The starting design was a 66-residue minibinder, a small bundle of helices set against a DUF3060 domain-containing protein from Microbacterium.

Target sequence: MTVDPNPSTPAADPGSLSCGDGGSQSVSGSEQTVRVTGTCAELTVSGSALTVDASTATVGTLRISGDRARVVAGGIEVLVVQGNDGAVESAAGIGSVDLSGDRTTVQAAGAIAAATVRGQDNAVRAVGGIGSMTVEGRGNQVG

Starting design sequence: SPFFNALYEVVDELKRRFPGYSNAELADAVLAELERQGYSPADMLRNVDFLEPAVDGVIERLEAAA

Predicted complex (target, then binder):
């Protein structure tokens, strides 16, 4: 429950982090929505049930180690997912995907150059196609 | 997001019309055209209405290059 008589911060800015030009950011905590802007060398998402709107950001390395993360980015060079039950969307391509969690969905509007999927019940799709794939585990749908 | 499904459909259609281009090239062309027409990634991910004018632009460009 938020503050009853008047919210201390308007909902229009529910939390915002900036990487500036090539900085790094880290998002933790639980059940929060965070907006990330700028050009991020690295963005780390390690909490639980976090929603990260980085749709206006370009991310070098996106690391997700929490569960139930939902991340949208403008573009990603390297995606590493070790959490479970996640969803990652890139509005451009993704250079490489290293997915070892379970029940996680990754979608890219452009190409994924390389995808390595070792967990269970994951889905990795790219409208621009996936250049190379290494798929282990059970129940994964890559391509 | 309905954007990804719609993008798959338009890239498949573009591939049938321009088989000499890869899916990667066609997807990139659509995304570049959306950017040229002034749409942010957030706009694209929320609404598919922007795709048709972008696809028209891509077709014009690719036909002119043929």
């Amino acid at each position: 429950m938020t503050v009853d008589p008047n919210p201390s911060t308007p909902a229009a800015d529910p939390g915002s982090l900036s990487c500036g030009d090539g900085g790094s950011q880290s998002v933790s905590g639980s059940e929060q929505t965070v907006r990330v802007t700028g050009t991020c060398a690295e963005l780390t998402v390690s909490g639980s049930a976090l929603t990260v709107d980085a749709s206006t950001a370009t991310v070098g390395t996106l690391r997700i180690s929490g569960d139930r993360a939902r991340v949208v980015a403008g573009g990603i060079e390297v995606l590493v997912v070790q959490g479970n039950d996640g969803a990652v969307e890139s509005a451009a391509g993704i250079g490489s995907v290293d997915l070892s969690g379970d029940r996680t969905t990754v979608q890219a509007a452009g190409a994924i150059a390389a995808a390595t999927v070792r967990g269970q019940d994951n889905a990795v799709r790219a409208v621009g196609g996936i250049g190379s794939m290494t798929v282990e585990g059970r129940g994964n749908q890559v391509g | 997001s309905p954007f990804f499904n719609a993008l798959y459909e338009v890239v498949d259609e573009l591939k049938r019309r321009f088989p000499g281009y890869s899916n990667a090239e066609l997807a990139d062309a659509v995304l570049a055209e959306l950017e040229r027409q002034g749409y942010s990634p957030a706009d694209m991910l929320r609404n598919v209405d922007f795709l048709e004018p972008a696809v028209d632009g891509v077709i014009e460009r690719l036909e002119a290059a043929a």

It sat on a patch of strands and loops in which small residues predominated. From the binder's helix 1, Phe4 packed on target residues Glu89, Ser90, Gln107, Ala108 and Ala109; Leu7 on Ala109 and Val127; Tyr8 on Arg125, Ala126 and Val127, with a side-chain hydrogen bond to the backbone of Ala126; and Val11 on Val127. From helix 2, Ala24 paired backbone to backbone with target Gly128, Ala27 packed on Val127, and Leu31 on Ala109. From helix 3, Pro41 met target Gly74, Ala42 met Ser55, and Leu45 met Ala91.

Every structure and every binding outcome described here was computed; none was measured in a laboratory.

Design 1: F4W/Y8H

Two substitutions fell on helix 1. Phe4, packed on the target from Glu89 to Ala109, became tryptophan. Tyr8, which packed on target Arg125, Ala126 and Val127 and hydrogen-bonded to the backbone of Ala126, became histidine.

The predicted grip of the F4W/Y8H variant on the target loosened greatly, and the starting design remained the best design so far. The model settled on no reliable placement, so there were no new contacts to read and no way to divide the blame.

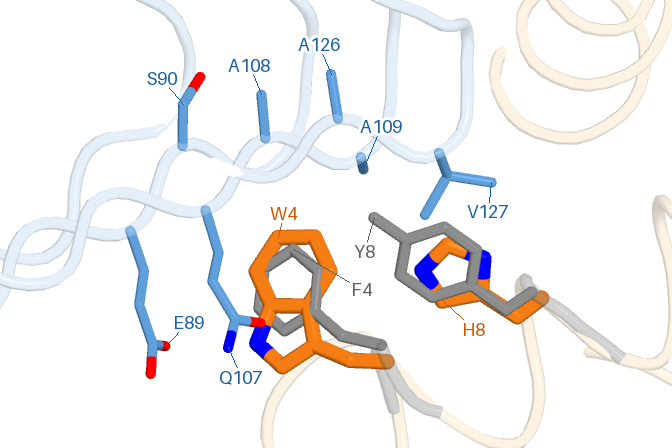
Close-up of F4W/Y8H, with the old side chains in gray, the new ones in orange and target residues including Glu89, Gln107, Ala109 and Val127 in blue. Here and below, any dashes link polar atoms that lie close in one sampled model; some don't hold up in repeat predictions, and the text doesn't count them.

Design 2: D28N/P41R

Asp28, on helix 2, had only a marginal contact with target Gly110; it became asparagine. Pro41, on helix 3, packed on target Gly74 and became arginine.

Mutant D28N/P41R: target binding was predicted to be severely diminished, and the starting design was kept. No dependable pose emerged. Arginine is long and charged where proline was compact, which may have suited the small Gly74 poorly, but D28N was not tested apart from it.

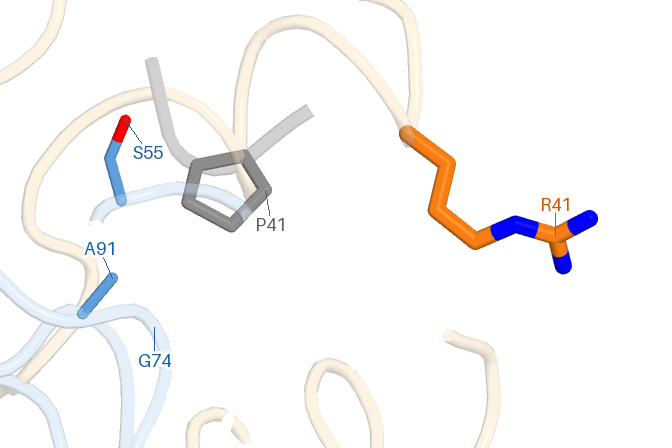
Close-up of P41R, laid onto the earlier design's pose, with target residues Ser55, Gly74 and Ala91.

Design 3: Y8S/V11I/L31E

Three contact residues changed. Tyr8, with its packing and its hydrogen bond to target Ala126, became serine; Val11, packed on target Val127, became isoleucine; and Leu31, packed on target Ala109, became glutamate.

Assessed Y8S/V11I/L31E; the binder was predicted to perform about like the running best, so the starting design stayed in place. Ser8 hydrogen-bonded to target Arg125, and Ile11 kept the packing on Val127. Glu31 made only a glancing contact with target Ala92, and Ala27 lost its hold on Val127. The new polar contact may have offset some of the lost packing.

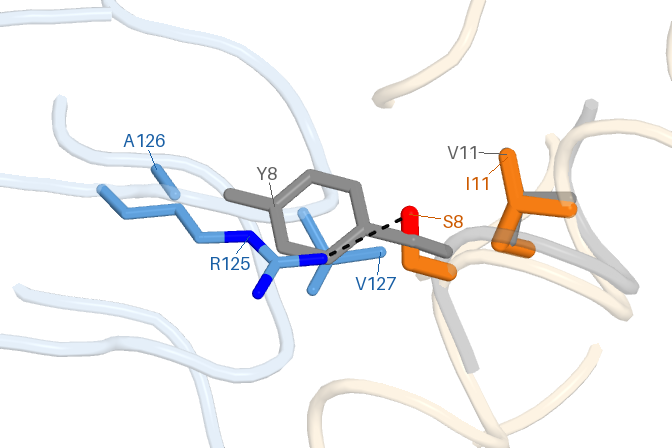
Close-up of Y8S/V11I, with target residues Arg125, Ala126 and Val127.

Design 4: Y8L/L31K/D49E

Tyr8 became leucine, giving up a side chain that both packed on and hydrogen-bonded to the target. Leu31, packed on target Ala109, became lysine. Asp49, on helix 4 and without steady target contact, became glutamate.

The modelled grip of the Y8L/L31K/D49E variant loosened greatly, and the starting design was still the best design so far. The binder had no trustworthy placement, and nothing in this design separated the three effects.

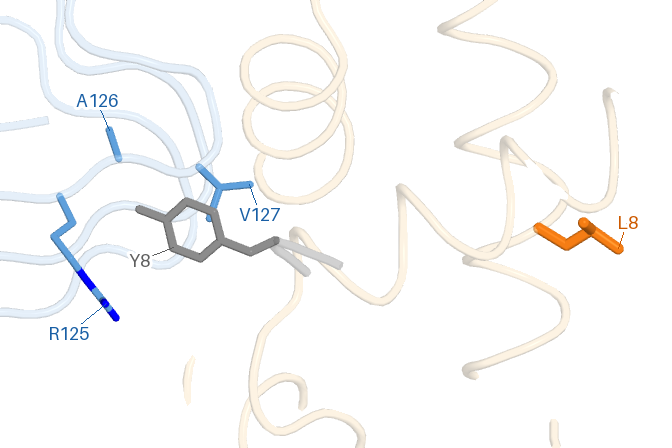
Close-up of Y8L, laid onto the earlier design's pose, with target residues Arg125, Ala126 and Val127.

Design 5: F4W

This single substitution replaced Phe4, packed on target Glu89, Ser90, Gln107, Ala108 and Ala109, with the larger tryptophan.

Mutant F4W: target binding was predicted to be severely diminished, and the starting design was retained. Yet Trp4 was modelled with a hydrogen bond to target Glu89 and packing on Glu89, Gln107, Ala108, Ala109 and Val127. It lost only Ser90 from the earlier set, so the contacts did not explain the result.

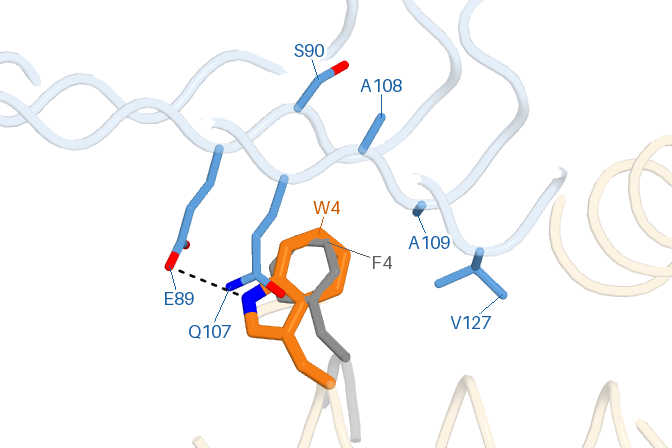
Close-up of F4W, with target residues Glu89, Ser90, Gln107, Ala108, Ala109 and Val127.

Design 6: F4W/N5P/Y8H

Phe4 again became tryptophan and Tyr8 again became histidine, both from the contacts already described. Alongside them Asn5, which had no steady target contact, became proline.

Assessed F4W/N5P/Y8H; the binder was predicted to outperform the running best, and it became the new best design so far. Trp4 made the same contacts as in F4W alone, including the hydrogen bond to target Glu89. His8 packed only on Val127, and Pro5 did not touch the target steadily. Since F4W/Y8H without N5P had fared far worse, proline made the difference in this combination, though no contact showed how.

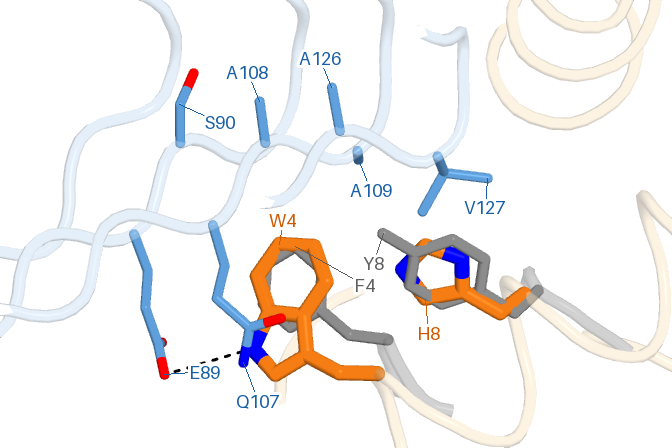
Close-up of F4W/Y8H, with target residues including Glu89, Gln107, Ala109 and Val127.

Design 7: L7K/D28Y

Leu7, packed on target Ala109 and Val127, became lysine. Asp28, at the edge of target Gly110, became tyrosine.

The computed grip of the L7K/D28Y variant loosened greatly, and F4W/N5P/Y8H was kept. No pose could be relied on. Placing a charge where leucine had met two nonpolar residues is a likely part of the cause, but the bulky Tyr28 may have contributed.

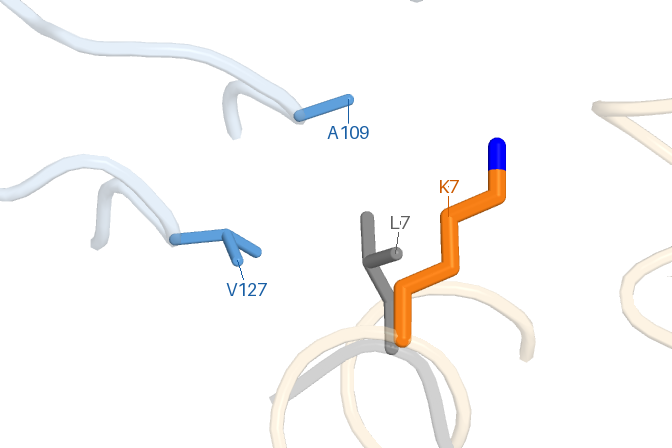
Close-up of L7K, laid onto the earlier design's pose, with target residues Ala109 and Val127.

Design 8: Y39H

Tyr39 lay in a loop of the binder, without steady target contact. It became histidine.

Mutant Y39H: target binding was predicted to be enhanced, and the substitution was carried forward in a new best design so far. His39 did not reach the target either. Met44, on helix 3, now packed on target Ala91, which may account for part of the gain.

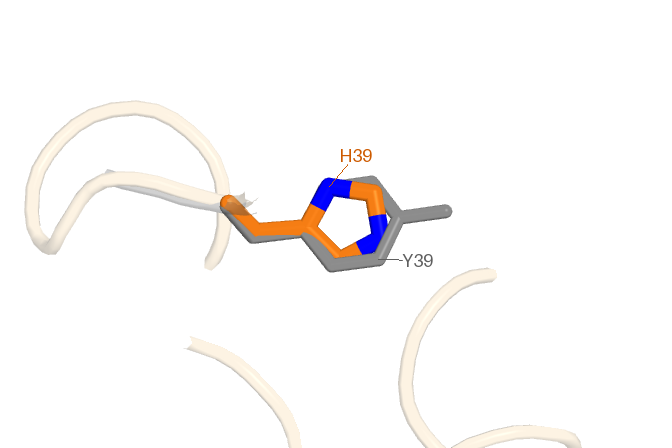
Close-up of Y39H, where no target residue is close enough to be drawn.

Design 9: H8I/R46Q

His8, packed on target Val127, became isoleucine. Arg46, on helix 3, formed a salt bridge with target Asp53 and became glutamine.

Assessed H8I/R46Q; the binder was predicted to underperform the running best by a wide margin, so the Y39H design stayed. Ile8 made only a faint contact with Val127, and Gln46 had no steady one. Glutamine is neutral and could not replace the salt bridge, which may have mattered alongside the weakened packing.

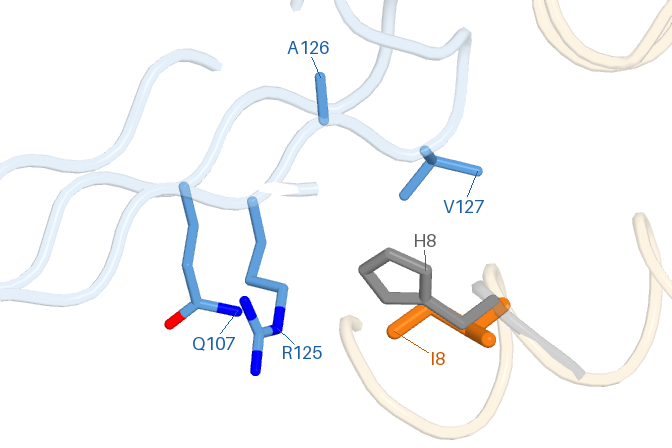
Close-up of H8I, with target residues Gln107, Arg125, Ala126 and Val127.

Design 10: W4T/H8W

Trp4, hydrogen-bonded to target Glu89 and packed on its neighbors, became threonine. His8, packed on target Val127, became tryptophan.

The predicted grip of the W4T/H8W variant loosened greatly, and the Y39H design was kept. The model offered no firm pose. Threonine is too small to fill the space of an aromatic ring, a plausible contributor, though the larger Trp8 was not tested separately.

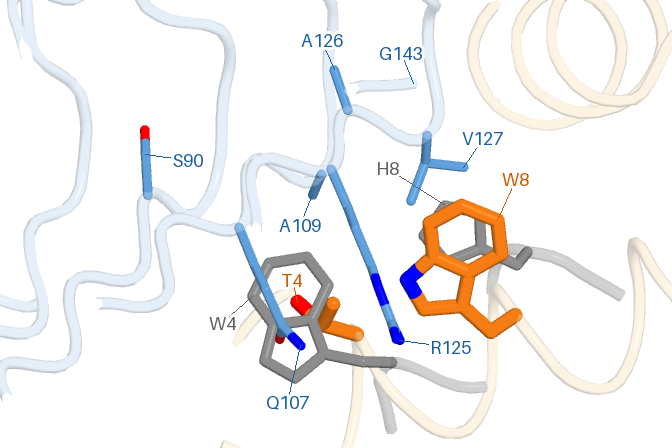
Close-up of W4T/H8W, with target residues including Ser90, Gln107, Ala109, Arg125 and Val127.

Design 11: W4F

Trp4, with its hydrogen bond to target Glu89 and its packing as far as Val127, returned to the original phenylalanine, while Pro5, His8 and His39 stayed.

Mutant W4F: target binding was predicted to be about preserved, and the Y39H design, with Trp4, remained the best design so far. Phe4 packed on Glu89, Ser90, Gln107, Ala108 and Ala109, losing Val127 and the side-chain hydrogen bond. The backbone of the binder's Ser1 now hydrogen-bonded to Glu89, which may have helped compensate.

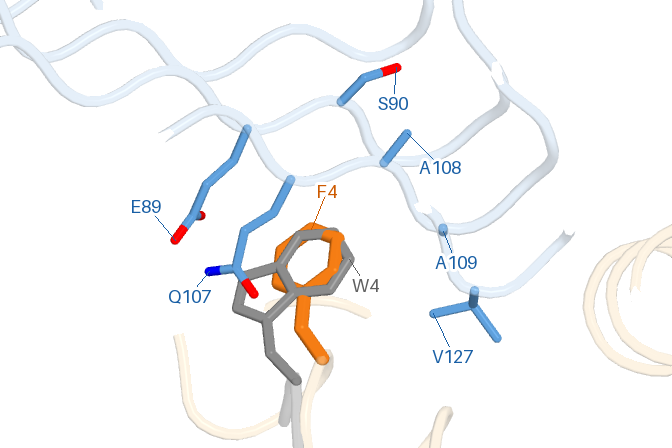
Close-up of W4F, with target residues Glu89, Ser90, Gln107, Ala108, Ala109 and Val127.

Design 12: E35R/D49E

Both substitutions lay away from the interface. Glu35, on helix 2, became arginine, reversing its charge; Asp49, on helix 4, became glutamate, keeping its charge.

Assessed E35R/D49E; the binder was predicted to outperform the running best, and both substitutions were carried forward. Neither new residue had steady target contact, so the contacts did not explain the gain, nor could it be assigned to one of the pair.

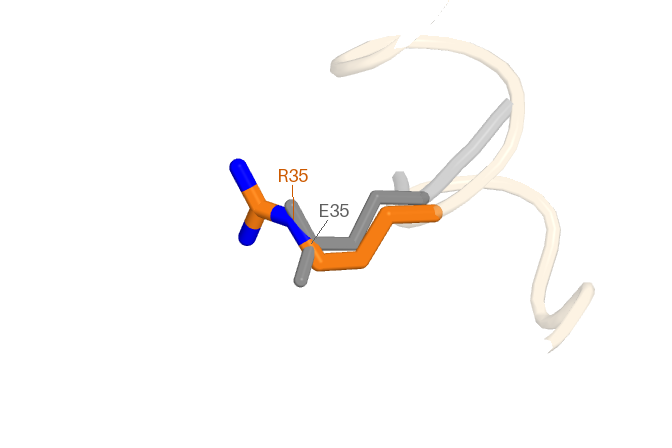
Close-up of E35R, where no target residue is close enough to be drawn.

Design 13: N23Q/A24I

Two neighbors on helix 2 changed. Asn23, packed on target Gly128, became glutamine. Ala24, which packed on Gly128 and paired with it backbone to backbone, became isoleucine.

The expected grip of the N23Q/A24I variant loosened greatly, and the E35R/D49E design was kept. No pose held up. Both new side chains are larger, so crowding near Gly128 is a reasonable suspicion.

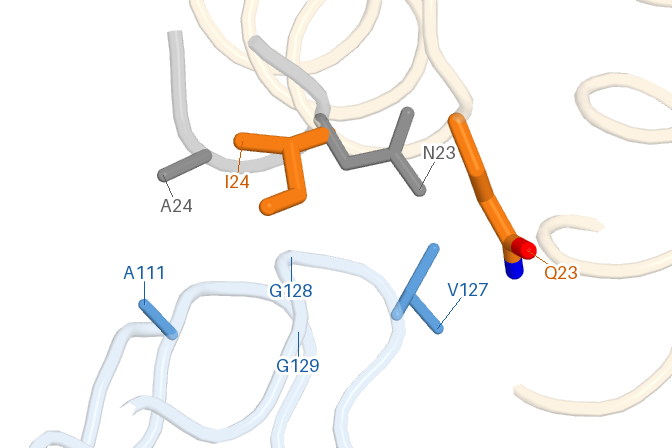
Close-up of N23Q/A24I, with target residues Ala111, Val127, Gly128 and Gly129.

Design 14: H8T/A27M/L31H

His8 and Ala27, both packed on target Val127, became threonine and methionine. Leu31, packed on target Ala109, became histidine.

Mutant H8T/A27M/L31H: target binding was predicted to be severely diminished, and the E35R/D49E design stayed. The placement was too uncertain to interpret. Three contact residues had changed size or polarity at once, and their effects could not be separated.

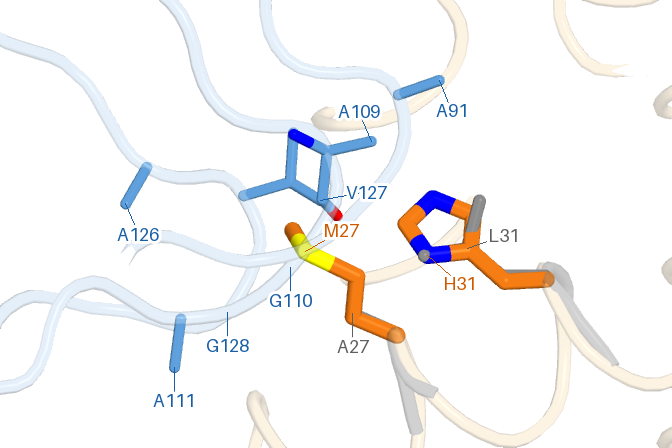
Close-up of A27M/L31H, laid onto the earlier design's pose, with target residues including Ala91, Ala109, Val127 and Gly128.

Design 15: L7F/A27I

Leu7, packed on target Ala109 and Val127, became phenylalanine. Ala27, also packed on Val127, became isoleucine.

Assessed L7F/A27I; the binder was predicted to underperform the running best by a wide margin, and the E35R/D49E design was retained. Again there was no secure pose. Both substitutions kept a nonpolar character but added bulk, so a poor fit around Val127 is a likely reason.

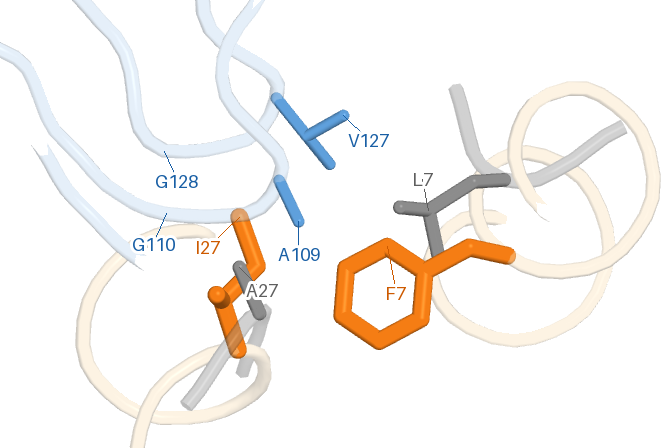
Close-up of L7F/A27I, with target residues Ala109, Gly110, Val127 and Gly128.

Design 16: V11L/R46Q

Val11, packed on target Val127, became leucine. Arg46, which no longer had steady target contact in the best design so far, became glutamine.

The modelled grip of the V11L/R46Q variant loosened, and the E35R/D49E design was kept. Leu11 still packed on Val127 and Gln46 made no steady contact, so the contacts did not reveal the cause.

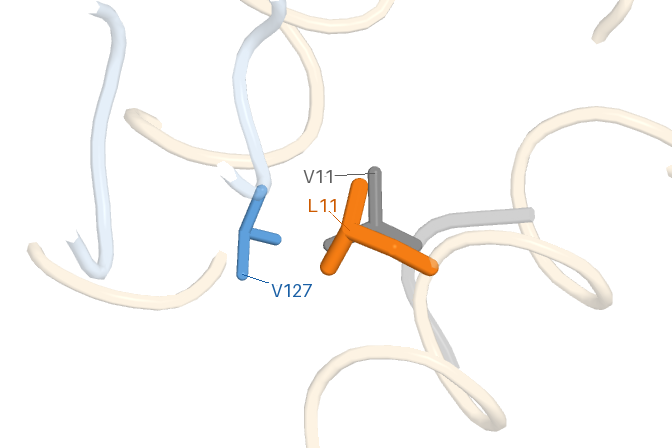
Close-up of V11L, with target residue Val127.

Design 17: W4Y

Trp4, hydrogen-bonded to target Glu89 and packed on Glu89, Gln107, Ala108, Ala109 and Val127, became tyrosine.

Mutant W4Y: target binding was predicted to be diminished, and the E35R/D49E design stayed. Tyr4 kept the hydrogen bond to Glu89 and added one from its side chain to the backbone of target Ser90. It no longer packed on Val127, however, and the binder's Asn23 lost its contact with Gly128. The lost packing may have outweighed the added polar contact.

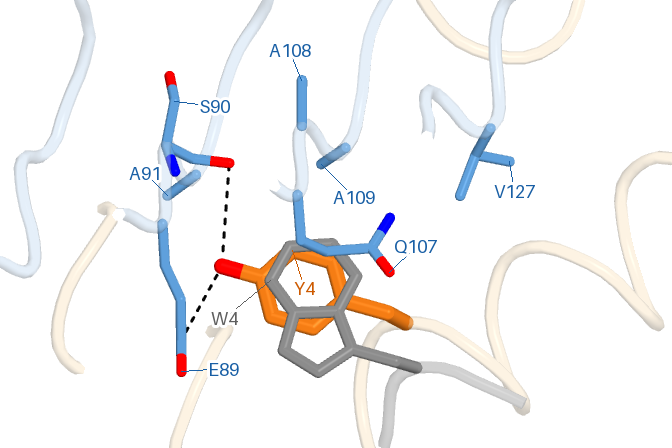
Close-up of W4Y, with target residues including Glu89, Ser90, Gln107, Ala109 and Val127.

Design 18: L31Y/P41G/A42E

Leu31, packed on target Ala109, became tyrosine. Pro41, lightly touching target Ser55, Gly74 and Ala91, became glycine. Ala42, lightly touching Ser55, became glutamate.

Assessed L31Y/P41G/A42E; the binder was predicted to underperform the running best, which was left unchanged. Tyr31 packed on target Ala91 and Ala92 instead of Ala109, and Gly41 kept only a slight contact with Ser55. The backbone of Glu42 hydrogen-bonded to Ser55, but its side chain brought a negative charge near target Asp53. That repulsion may have contributed to the loss.

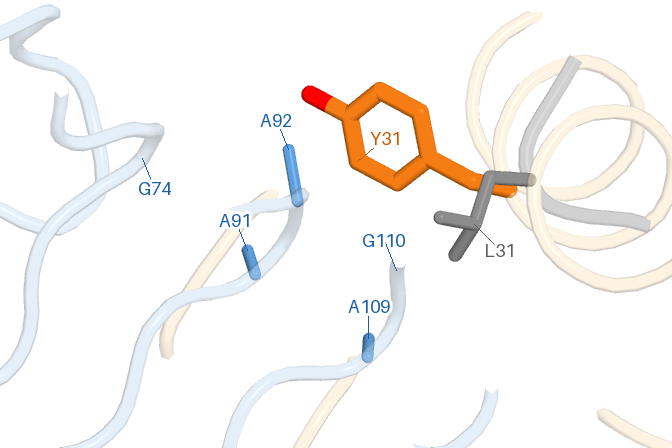
Close-up of L31Y, with target residues Gly74, Ala91, Ala92, Ala109 and Gly110.

The best design overall

The E35R/D49E design finished as the best, carrying F4W, N5P, Y8H, E35R, Y39H and D49E relative to the start. It was predicted to bind far better than the starting design, with a confidently modelled interface.

Final design sequence: SPFWPALHEVVDELKRRFPGYSNAELADAVLAELRRQGHSPADMLRNVEFLEPAVDGVIERLEAAA

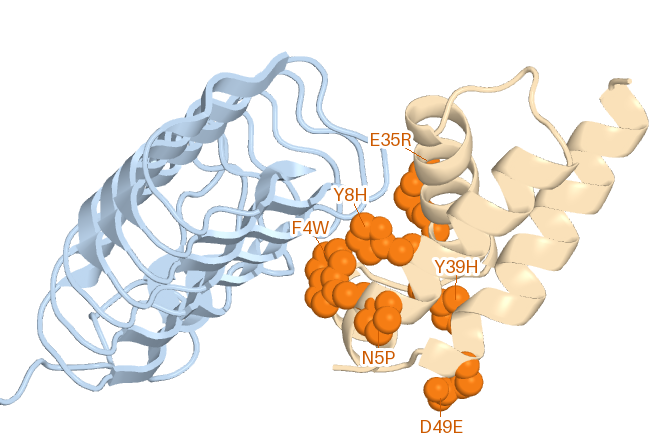
The whole final complex, with the target in pale blue, the binder in pale orange, and the side chains that differ from the start as orange spheres.

What this target wants from a binder

The predictions favor a closely fitted, mostly nonpolar surface against the target's small residues and Val127. At position 4 they favor a large aromatic. Tryptophan and phenylalanine performed alike once Pro5, His8 and His39 were present, while tyrosine did worse. Tryptophan alone in the starting design did far worse, so its value depended on its surroundings.

At position 8, histidine worked together with Trp4 and Pro5, and serine was tolerated in the starting design. Leucine, isoleucine, tryptophan and threonine all appeared in much weaker designs, though never alone. Leucine is the safer choice at position 7, where lysine and phenylalanine each accompanied large losses. Valine served well at position 11; isoleucine was tolerated, and leucine's poorer result came with R46Q.

Along helix 2, the predictions favor keeping Asn23 and the small Ala24 and Ala27 beside target Gly128 and Val127. Larger replacements there failed, always in combination. Leu31 fitted well, but glutamate was tolerated, so that contact may not be essential. On helix 3, Met44 and Leu45 supply nonpolar contact with target Ala91. Near target Asp53, added negative charge is best avoided.

Finally, positions outside the interface deserve attention. N5P, Y39H and the E35R/D49E pair all accompanied predicted gains without steady target contacts of their own.